# Substitutions in a nanobody designed against a DUF3006 protein

The target is a DUF3006 domain-containing protein from Bacillota.

Target sequence: MTYIVDRIEGRLAVCEKEDGSFVDIPLDELPFGVKAGDVLSVKDNVINLDKVATKERKEKMNEIMKDMWE

Starting nanobody (VHH), numbered sequentially along the chain: QVQLQESGGGLVQAGGSLRLSCAASGSRGIMDVMGWYRQAPGKEREQVAGIASIGDTIYADSVKGRFTISRDNDTVYLQMNSLKPEDTAVYYCAAVLFRGGGKFGIISYWGQGTQVTVSS

The two are predicted to dock like this:
């Protein structure tokens, strides 16, 4: 199960779930240093930073930023 | 539905400054990429600057060192310093939203444009 951190609001990470719905997760329940744009994997009630998926998402975002043409 | 509203355009003397703003509304999540494009009469539209939700930025070579893009969630700003007559154009706000975190494609949104005129 995958969450994407949309933004940090105070002590909460506002996350998008795979179905497009949003959930607020306290930063205390997340790995240290989680920030907007990070991809989280959720398995067996454990939330981890998915560093590979996070890097891939950042690379795609930068690719689109260079080609913001339709 | 998402709407983009630009503001801050106008007439300014060469060497002067303007700050453009663009607010996105109607989206549950923040825009994944926001940016500014411009089009002068008789020219093709060109990218001026872009900023990702993760903070990374890009600039056209013609504006590096003079323009600064920044954002606060879904409001993007373009600080334009040391303006030249060549910067005269309609400036368009643009935003991109990844569907399903990007798995299902992307959606682009465009503002109506704001005129910037730099007199010599």
């Amino acid at each position: 199960m995958t969450y994407i951190v949309d933004r940090i609001e105070g002590r909460l990470a506002v996350c998008e779930k795979e179905d497009g719905s949003f959930v607020d997760i306290p930063l205390d329940e997340l790995p240290f240093g989680v920030k907007a744009g990070d991809v989280l994997s959720v398995k067996d009630n454990v939330i981890n930073l998915d560093k590979v998926a996070t890097k891939e998402r950042k690379e795609k975002m930068n690719e689109i930023m260079k080609d913001m043409w339709e | 539905q998402v709407q983009l509203q630009e503001s801050g355009g106008g007439l300014v003397q060469a060497g002067g400054s303007l700050r453009l703003s663009c607010a996105a509304s109607g989206s549950r999540g923040i825009m994944d990429v926001m940016g500014w494009y411009r089009q002068a009469p008789g020219k093709e539209r060109e990218q001026v600057a872009g900023i990702a939700s993760i903070g990374d930025t890009i600039y056209a070579d013609s504006v590096k060192g003079r323009f600064t893009i920044s954002r606060d969630n879904d409001t993007v700003y373009l600080q334009m310093n040391s303006l030249k007559p060549e910067d005269t154009a309609v400036y368009y706000c643009a935003a991109v939203l990844f569907r399903g975190g990007g798995k299902f494609g992307i959606i682009s949104y465009w503002g109506q444009g704001t005129q910037v005129t730099v007199s010599s």

All structures and binding outcomes described here are computed rather than measured.

## 1. I54D and D56N

The sequence containing I54D and D56N is predicted to bind about as tightly as the starting design, which is retained. In CDR2, binder I54 rests against target K58 and M61, whereas aspartate only grazes them. Binder N56 keeps the hydrogen bond that D56 makes to target N62, so this bond does not appear to need a charge.

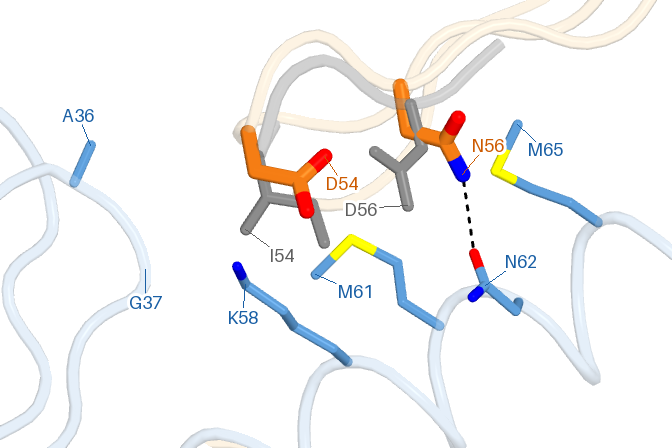
Binder I54D and D56N near target K58, M61 and N62, with old side chains gray, new ones orange and target residues blue. In every panel, a dashed line is a polar contact in that particular model; a bond that most other predictions lack is treated as absent in the text.

## 2. G50S and I106V

Variant G50S/I106V is computed to be affinity-preserving, and the starting design stays. Serine at CDR2 position 50 contacts target M65 and hydrogen-bonds to its backbone. In CDR3, shortening I106 to valine gives up most of its contact with target I64. The gain and loss may offset each other, or both may be minor.

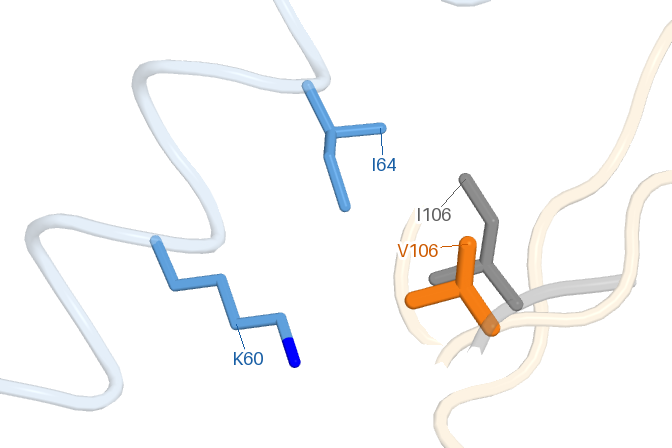
Binder I106V beside target K60 and I64.

## 3. R28D and I30S

With R28D and I30S in the binder, predicted binding holds steady, and neither is adopted. CDR1 position 28 lies against target F22 with either charge. Binder S30 keeps the backbone hydrogen bond to target D6 and adds a side-chain bond to it, in place of isoleucine's packing against target D6 and R7.

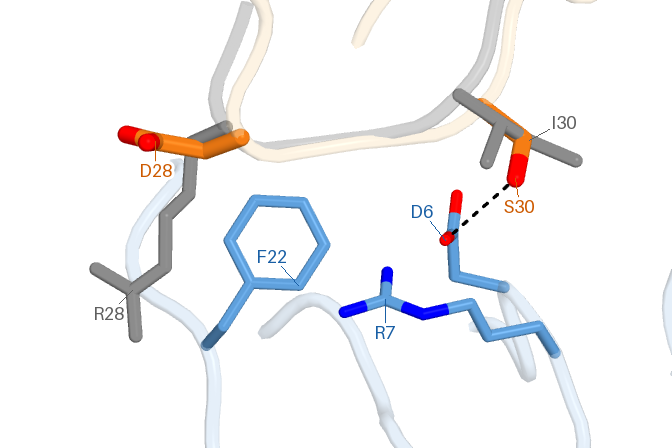
Binder R28D and I30S with target D6, R7 and F22.

## 4. V33I and F98M

The V33I/F98M variant is expected to bind better and becomes the best design so far. Binder I33 keeps contact with target M61 and M65 and exchanges target M68 for I64. Binder M98 retains the phenylalanine's contacts with target M61 and I64 but meets K60 in place of R57. Binder V96 loses its contact with target I64.

A slightly larger aliphatic side chain and a flexible methionine may fit this methionine-rich helix more closely than valine and a rigid ring do. Their separate contributions are unresolved.

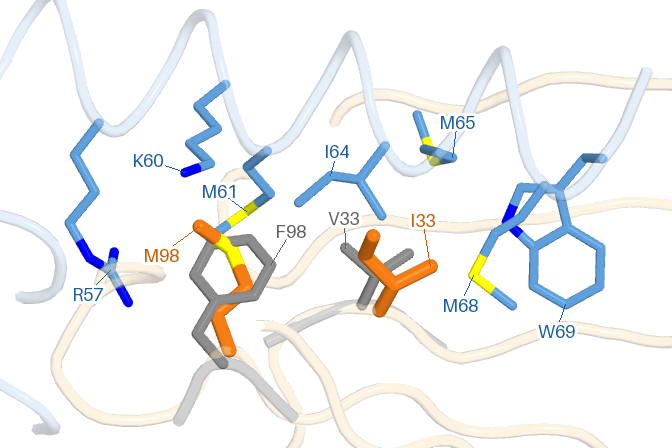
Binder V33I and F98M among target R57, K60, M61, I64, M65 and M68.

## 5. G29V and S108E

The sequence containing G29V and S108E is predicted to bind more loosely than the best design so far and is discarded. Binder V29 adds packing against target D6 and F22, while position 108 has no stable target contact before or after. The contacts do not explain the decline, although valine could restrict a loop shape that glycine permits.

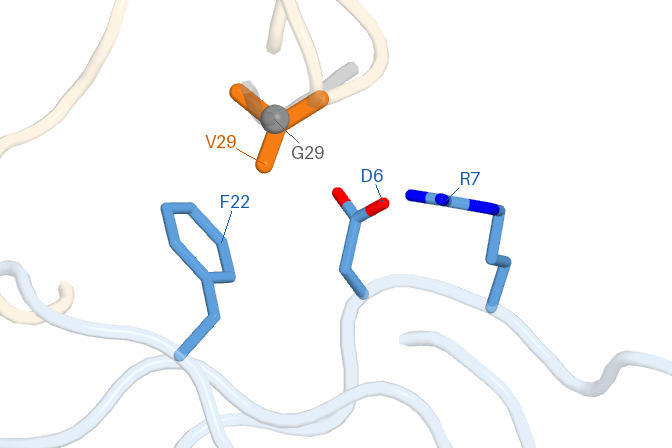
Binder G29V near target D6, R7 and F22.

## 6. I30S and G101A

Variant I30S/G101A is modelled as affinity-preserving and is not carried forward. Binder S30 again trades packing against target D6 and R7 for another hydrogen bond to D6. The methyl group of binder A101 reaches target R57, which glycine only brushes, with no evident net benefit.

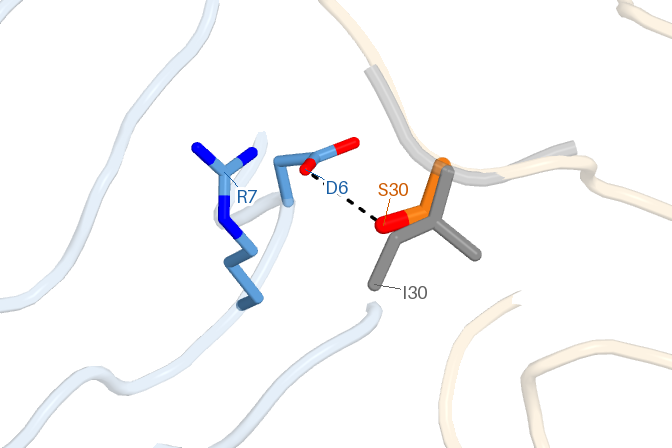
Binder I30S beside target D6 and R7.

## 7. I54D and K103R

The computed binding verdict for I54D with K103R is steady, so variant 4 remains the best design so far. Binder D54 forms a salt bridge with target K58, but isoleucine's packing against target K58 and M61 disappears. Binder D56 also loses its bond to target N62, and binder D32 its contact with target M61. Binder R103 only skims target T2 and E18. The new charge pair may simply compensate for the losses.

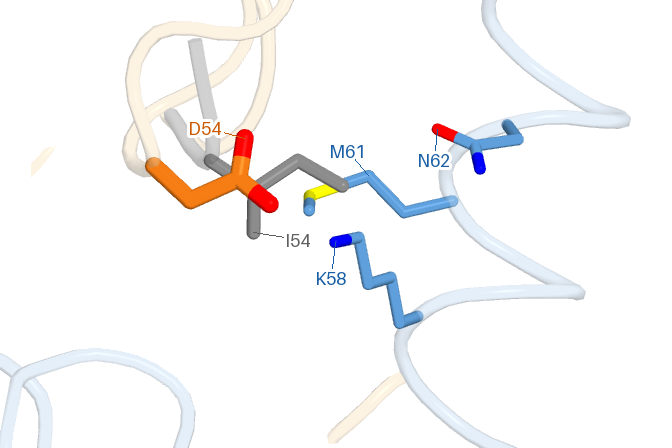
Binder I54D with target K58, M61 and N62.

## 8. I30R and G100R

The I30R/G100R variant is predicted to bind better and becomes the best design so far. Where binder G100 hardly reaches the target, arginine lies along target I4, E16, K17 and E18. It hydrogen-bonds to the backbones of target T2 and E16 and to the T2 side chain, while its own backbone bonds to E16. Binder G101 gains a backbone-to-backbone bond with target E18.

Binder R30 preserves isoleucine's contacts but brings a positive charge close to target R7. The new network on the target's strands is therefore the likelier source of the gain, although neither substitution is tested alone.

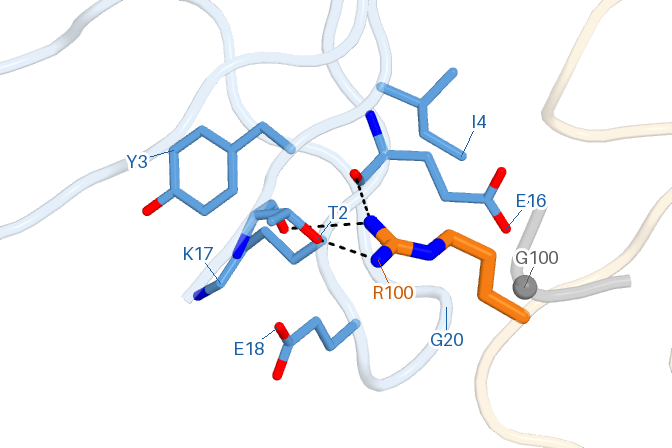
Binder G100R with target T2, I4, E16, K17 and E18.

## 9. G35I and T57W

The sequence containing G35I and T57W is expected to bind more loosely and is set aside. Binder I35 contacts target M68, while binder W57, like the threonine before it, scarcely meets target M65. New contacts arise elsewhere, including a salt bridge from binder R28 to target D24. However, binder Y37 loses its packing against target W69, and binder G101 its bond to target E18. Bulk at position 35 may shift how the target's helix sits on the binder.

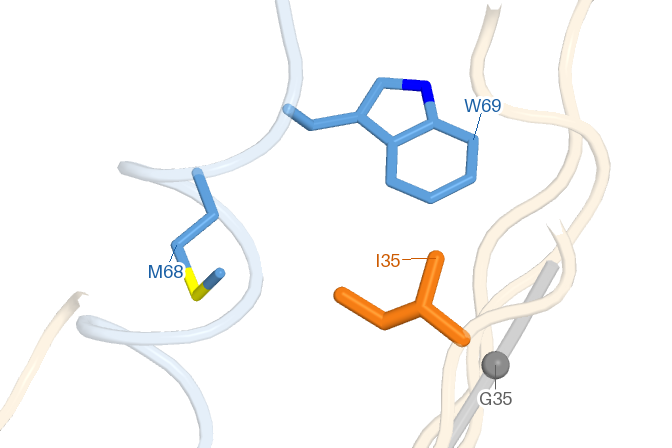
Binder G35I near target M68 and W69.

## 10. M34L and I106S

Variant M34L/I106S is predicted to be strongly affinity-lowering and is discarded. Neither new side chain holds a stable target contact, whereas binder I106 packs against target I64 and binder M34 grazes target W69. Binder R100 also loses packing against target E16, and binder G101 its bond to target E18. Since valine is tolerated at 106 in variant 2, this position may need nonpolar character, though M34L could also disturb the binder's internal packing.

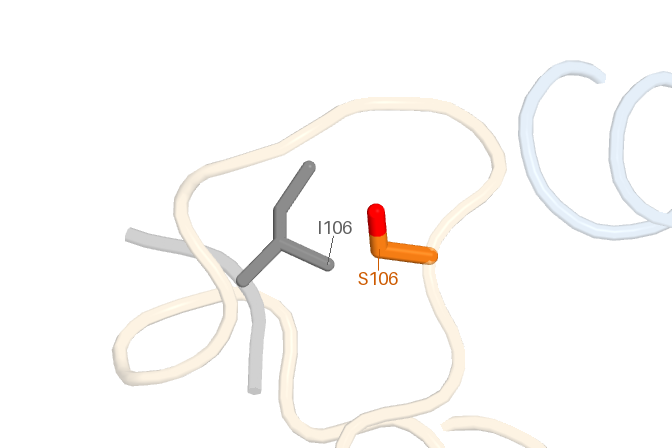
Binder I106S, with the old binder overlaid on the new pose and no target residue near enough to draw.

## 11. G35L and I54Y

With G35L and I54Y in the binder, modelled binding worsens, and variant 8 stays. Binder Y54 keeps contact with target K58 and M61 and adds packing and a hydrogen bond at the backbone of target G37. Binder L35 meets target W69, while binder Y37 again loses its packing there. This loss recurs with both larger residues at 35, which suggests that glycine leaves useful room, although a cost from the tyrosine is not excluded.

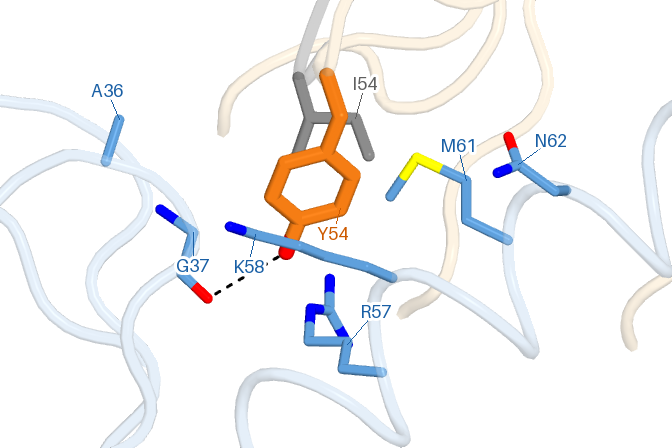
Binder I54Y with target G37, K58 and M61.

## 12. A52N and F104G

The A52N/F104G variant is computed to bind better and becomes the best design so far. Binder N52 retains alanine's packing against target M61 and M65 and adds a hydrogen bond to target N62. Nearby, binder D56 gains a salt bridge with target K58 while losing packing against N62, and binder D32 loses contact with target M61.

A small amide seems well matched to a polar residue bordering a hydrophobic patch. Binder position 104 has no lasting target contact in either form, but an indirect effect on CDR3 remains possible.

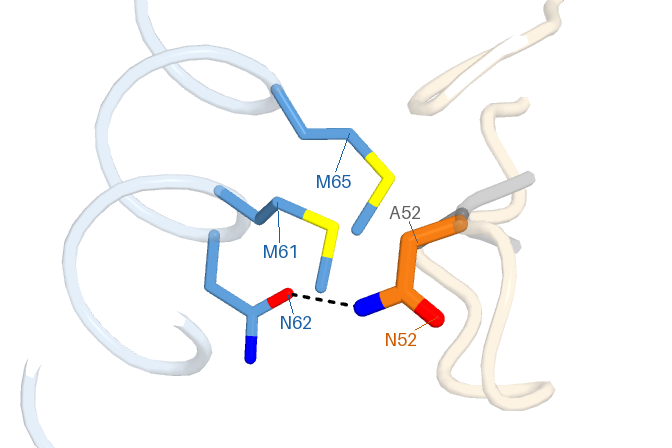
Binder A52N beside target M61, N62 and M65.

## 13. R100L and G101S

The sequence containing R100L and G101S is predicted to bind far more loosely and is not kept. Binder L100 still covers target T2, I4, K17 and E18, but all of arginine's hydrogen bonds vanish. Binder S101 also lacks glycine's backbone bond to target E18. Nonpolar contact alone appears to be a poor replacement for the polar network on these strands.

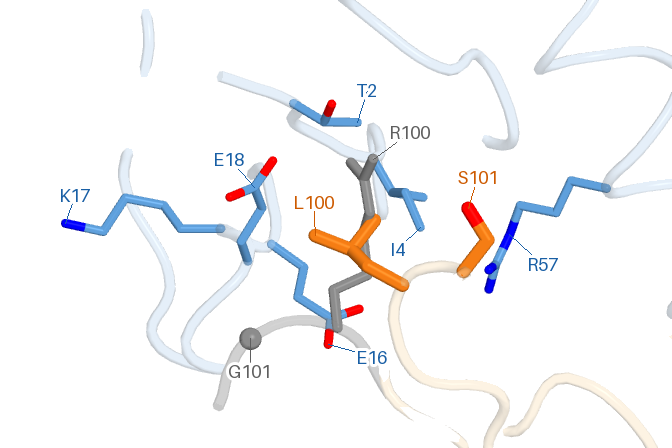
Binder R100L and G101S near target T2, I4, E16, K17 and E18, with the old binder overlaid on the new pose.

## 14. I54D and M98V

Variant I54D/M98V is modelled as affinity-lowering and is dropped. In the best design so far, binder M98 spans target R57, K60, M61 and I64, whereas valine reaches only M61. Binder positions 33, 52 and 54 all lose packing against target M61, and new salt bridges from binder R99 to target D6 and E16 do not make up the difference. Earlier tolerance of I54D points toward the shorter residue at 98, although the backgrounds differ.

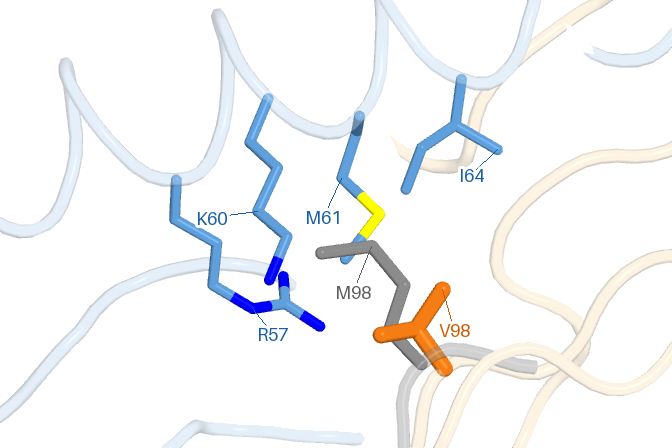
Binder M98V with target R57, K60, M61 and I64.

## 15. N52F and G101H

With N52F and G101H in the binder, predicted binding worsens sharply, and both are rejected. Binder F52 touches target M61, N62 and M65 but cannot supply asparagine's hydrogen bond to N62, and binder D56 loses its bond to that residue too. Binder H101 contacts target D19 in place of bonding to E18. The phenyl ring may crowd the polar site around target N62, though histidine may share the cost.

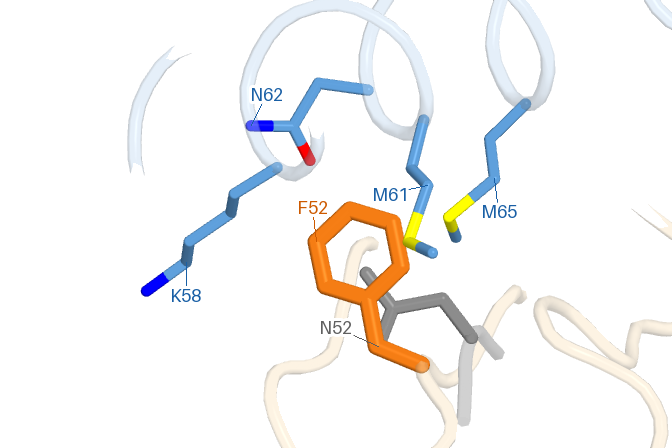
Binder N52F among target K58, M61, N62 and M65.

## 16. R30S and D56N

The R30S/D56N variant is expected to bind worse, leaving variant 12 in place. Binder S30 removes the like-charge pairing with target R7 and adds a bond to target D6, but gives up packing against both. Binder N56 still bonds to target N62 but cannot form the salt bridge with target K58. That bridge is absent from the starting design, which may explain why D56N is tolerated in variant 1. Losing arginine at 30 could also contribute.

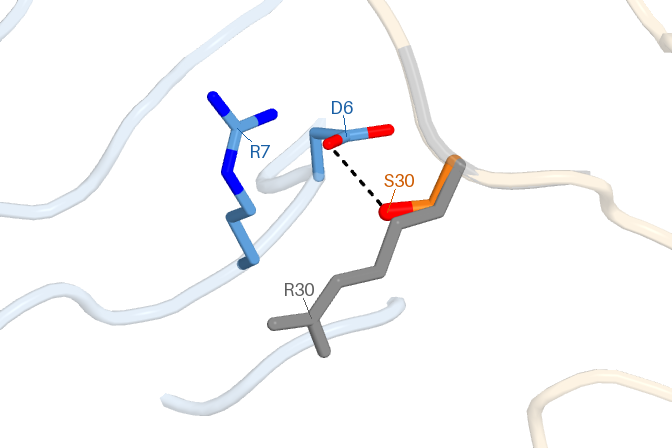
Binder R30S beside target D6 and R7.

## 17. I51K and G101R

The sequence containing I51K and G101R is predicted to bind with about the same tightness and is not adopted. Binder position 51 only grazes target M65 with either residue. Binder R101 rests on target D19 and gives up the backbone bond to target E18, and the backbone of binder R100 no longer bonds to target E16. The E18 bond thus seems replaceable, which points toward R100L and N52F as the larger liabilities in variants 13 and 15, without isolating them.

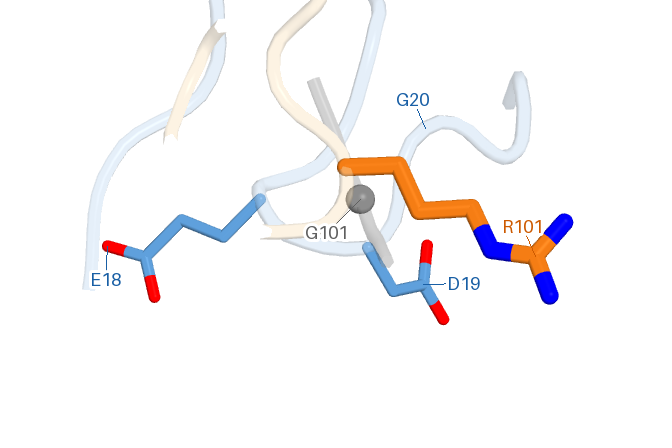
Binder G101R near target E18, D19 and G20.

## Final design and target preferences

The best design overall is variant 12, which carries I30R, V33I, A52N, F98M, G100R and F104G. It is predicted to bind far better than the starting design, with moderate confidence in the modelled interface.

Final sequence: QVQLQESGGGLVQAGGSLRLSCAASGSRGRMDIMGWYRQAPGKEREQVAGINSIGDTIYADSVKGRFTISRDNDTVYLQMNSLKPEDTAVYYCAAVLMRRGGKGGIISYWGQGTQVTVSS

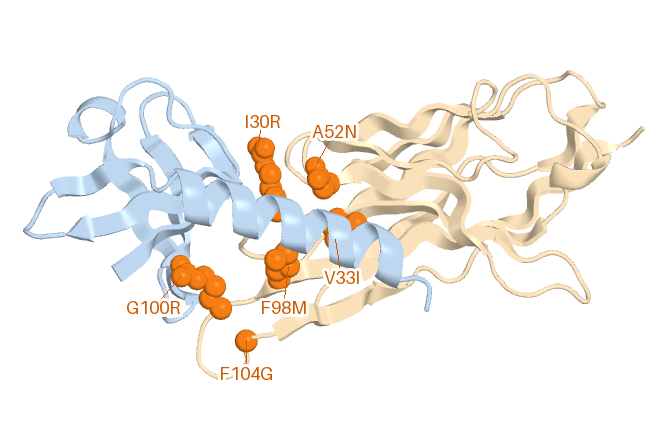
The whole final complex, with the target pale blue, the binder pale orange and side chains that differ from the start as orange spheres.

The predictions favor nonpolar coverage of target M61, I64 and M65, supplied by binder I33, I54, I58, I106 and the long, flexible M98. At the edge of this patch, they favor a small hydrogen-bonding residue at binder position 52 for target N62 and an acidic one at 56 for target K58. On the strands around target T2 and E16, they favor a long hydrogen-bond donor, arginine, at binder position 100. Binder position 30 holds target D6 through its backbone with every residue tried, and its side-chain preference is less certain.

The predictions disfavor variants with bulk at binder positions 35 or 52, valine at 29 or 98, leucine at 100 or serine at 106. Because all substitutions are made in pairs, these assignments remain inferences. Added contacts alone do not ensure better predicted binding, and the favored designs keep the helix covered while adding hydrogen bonds around it.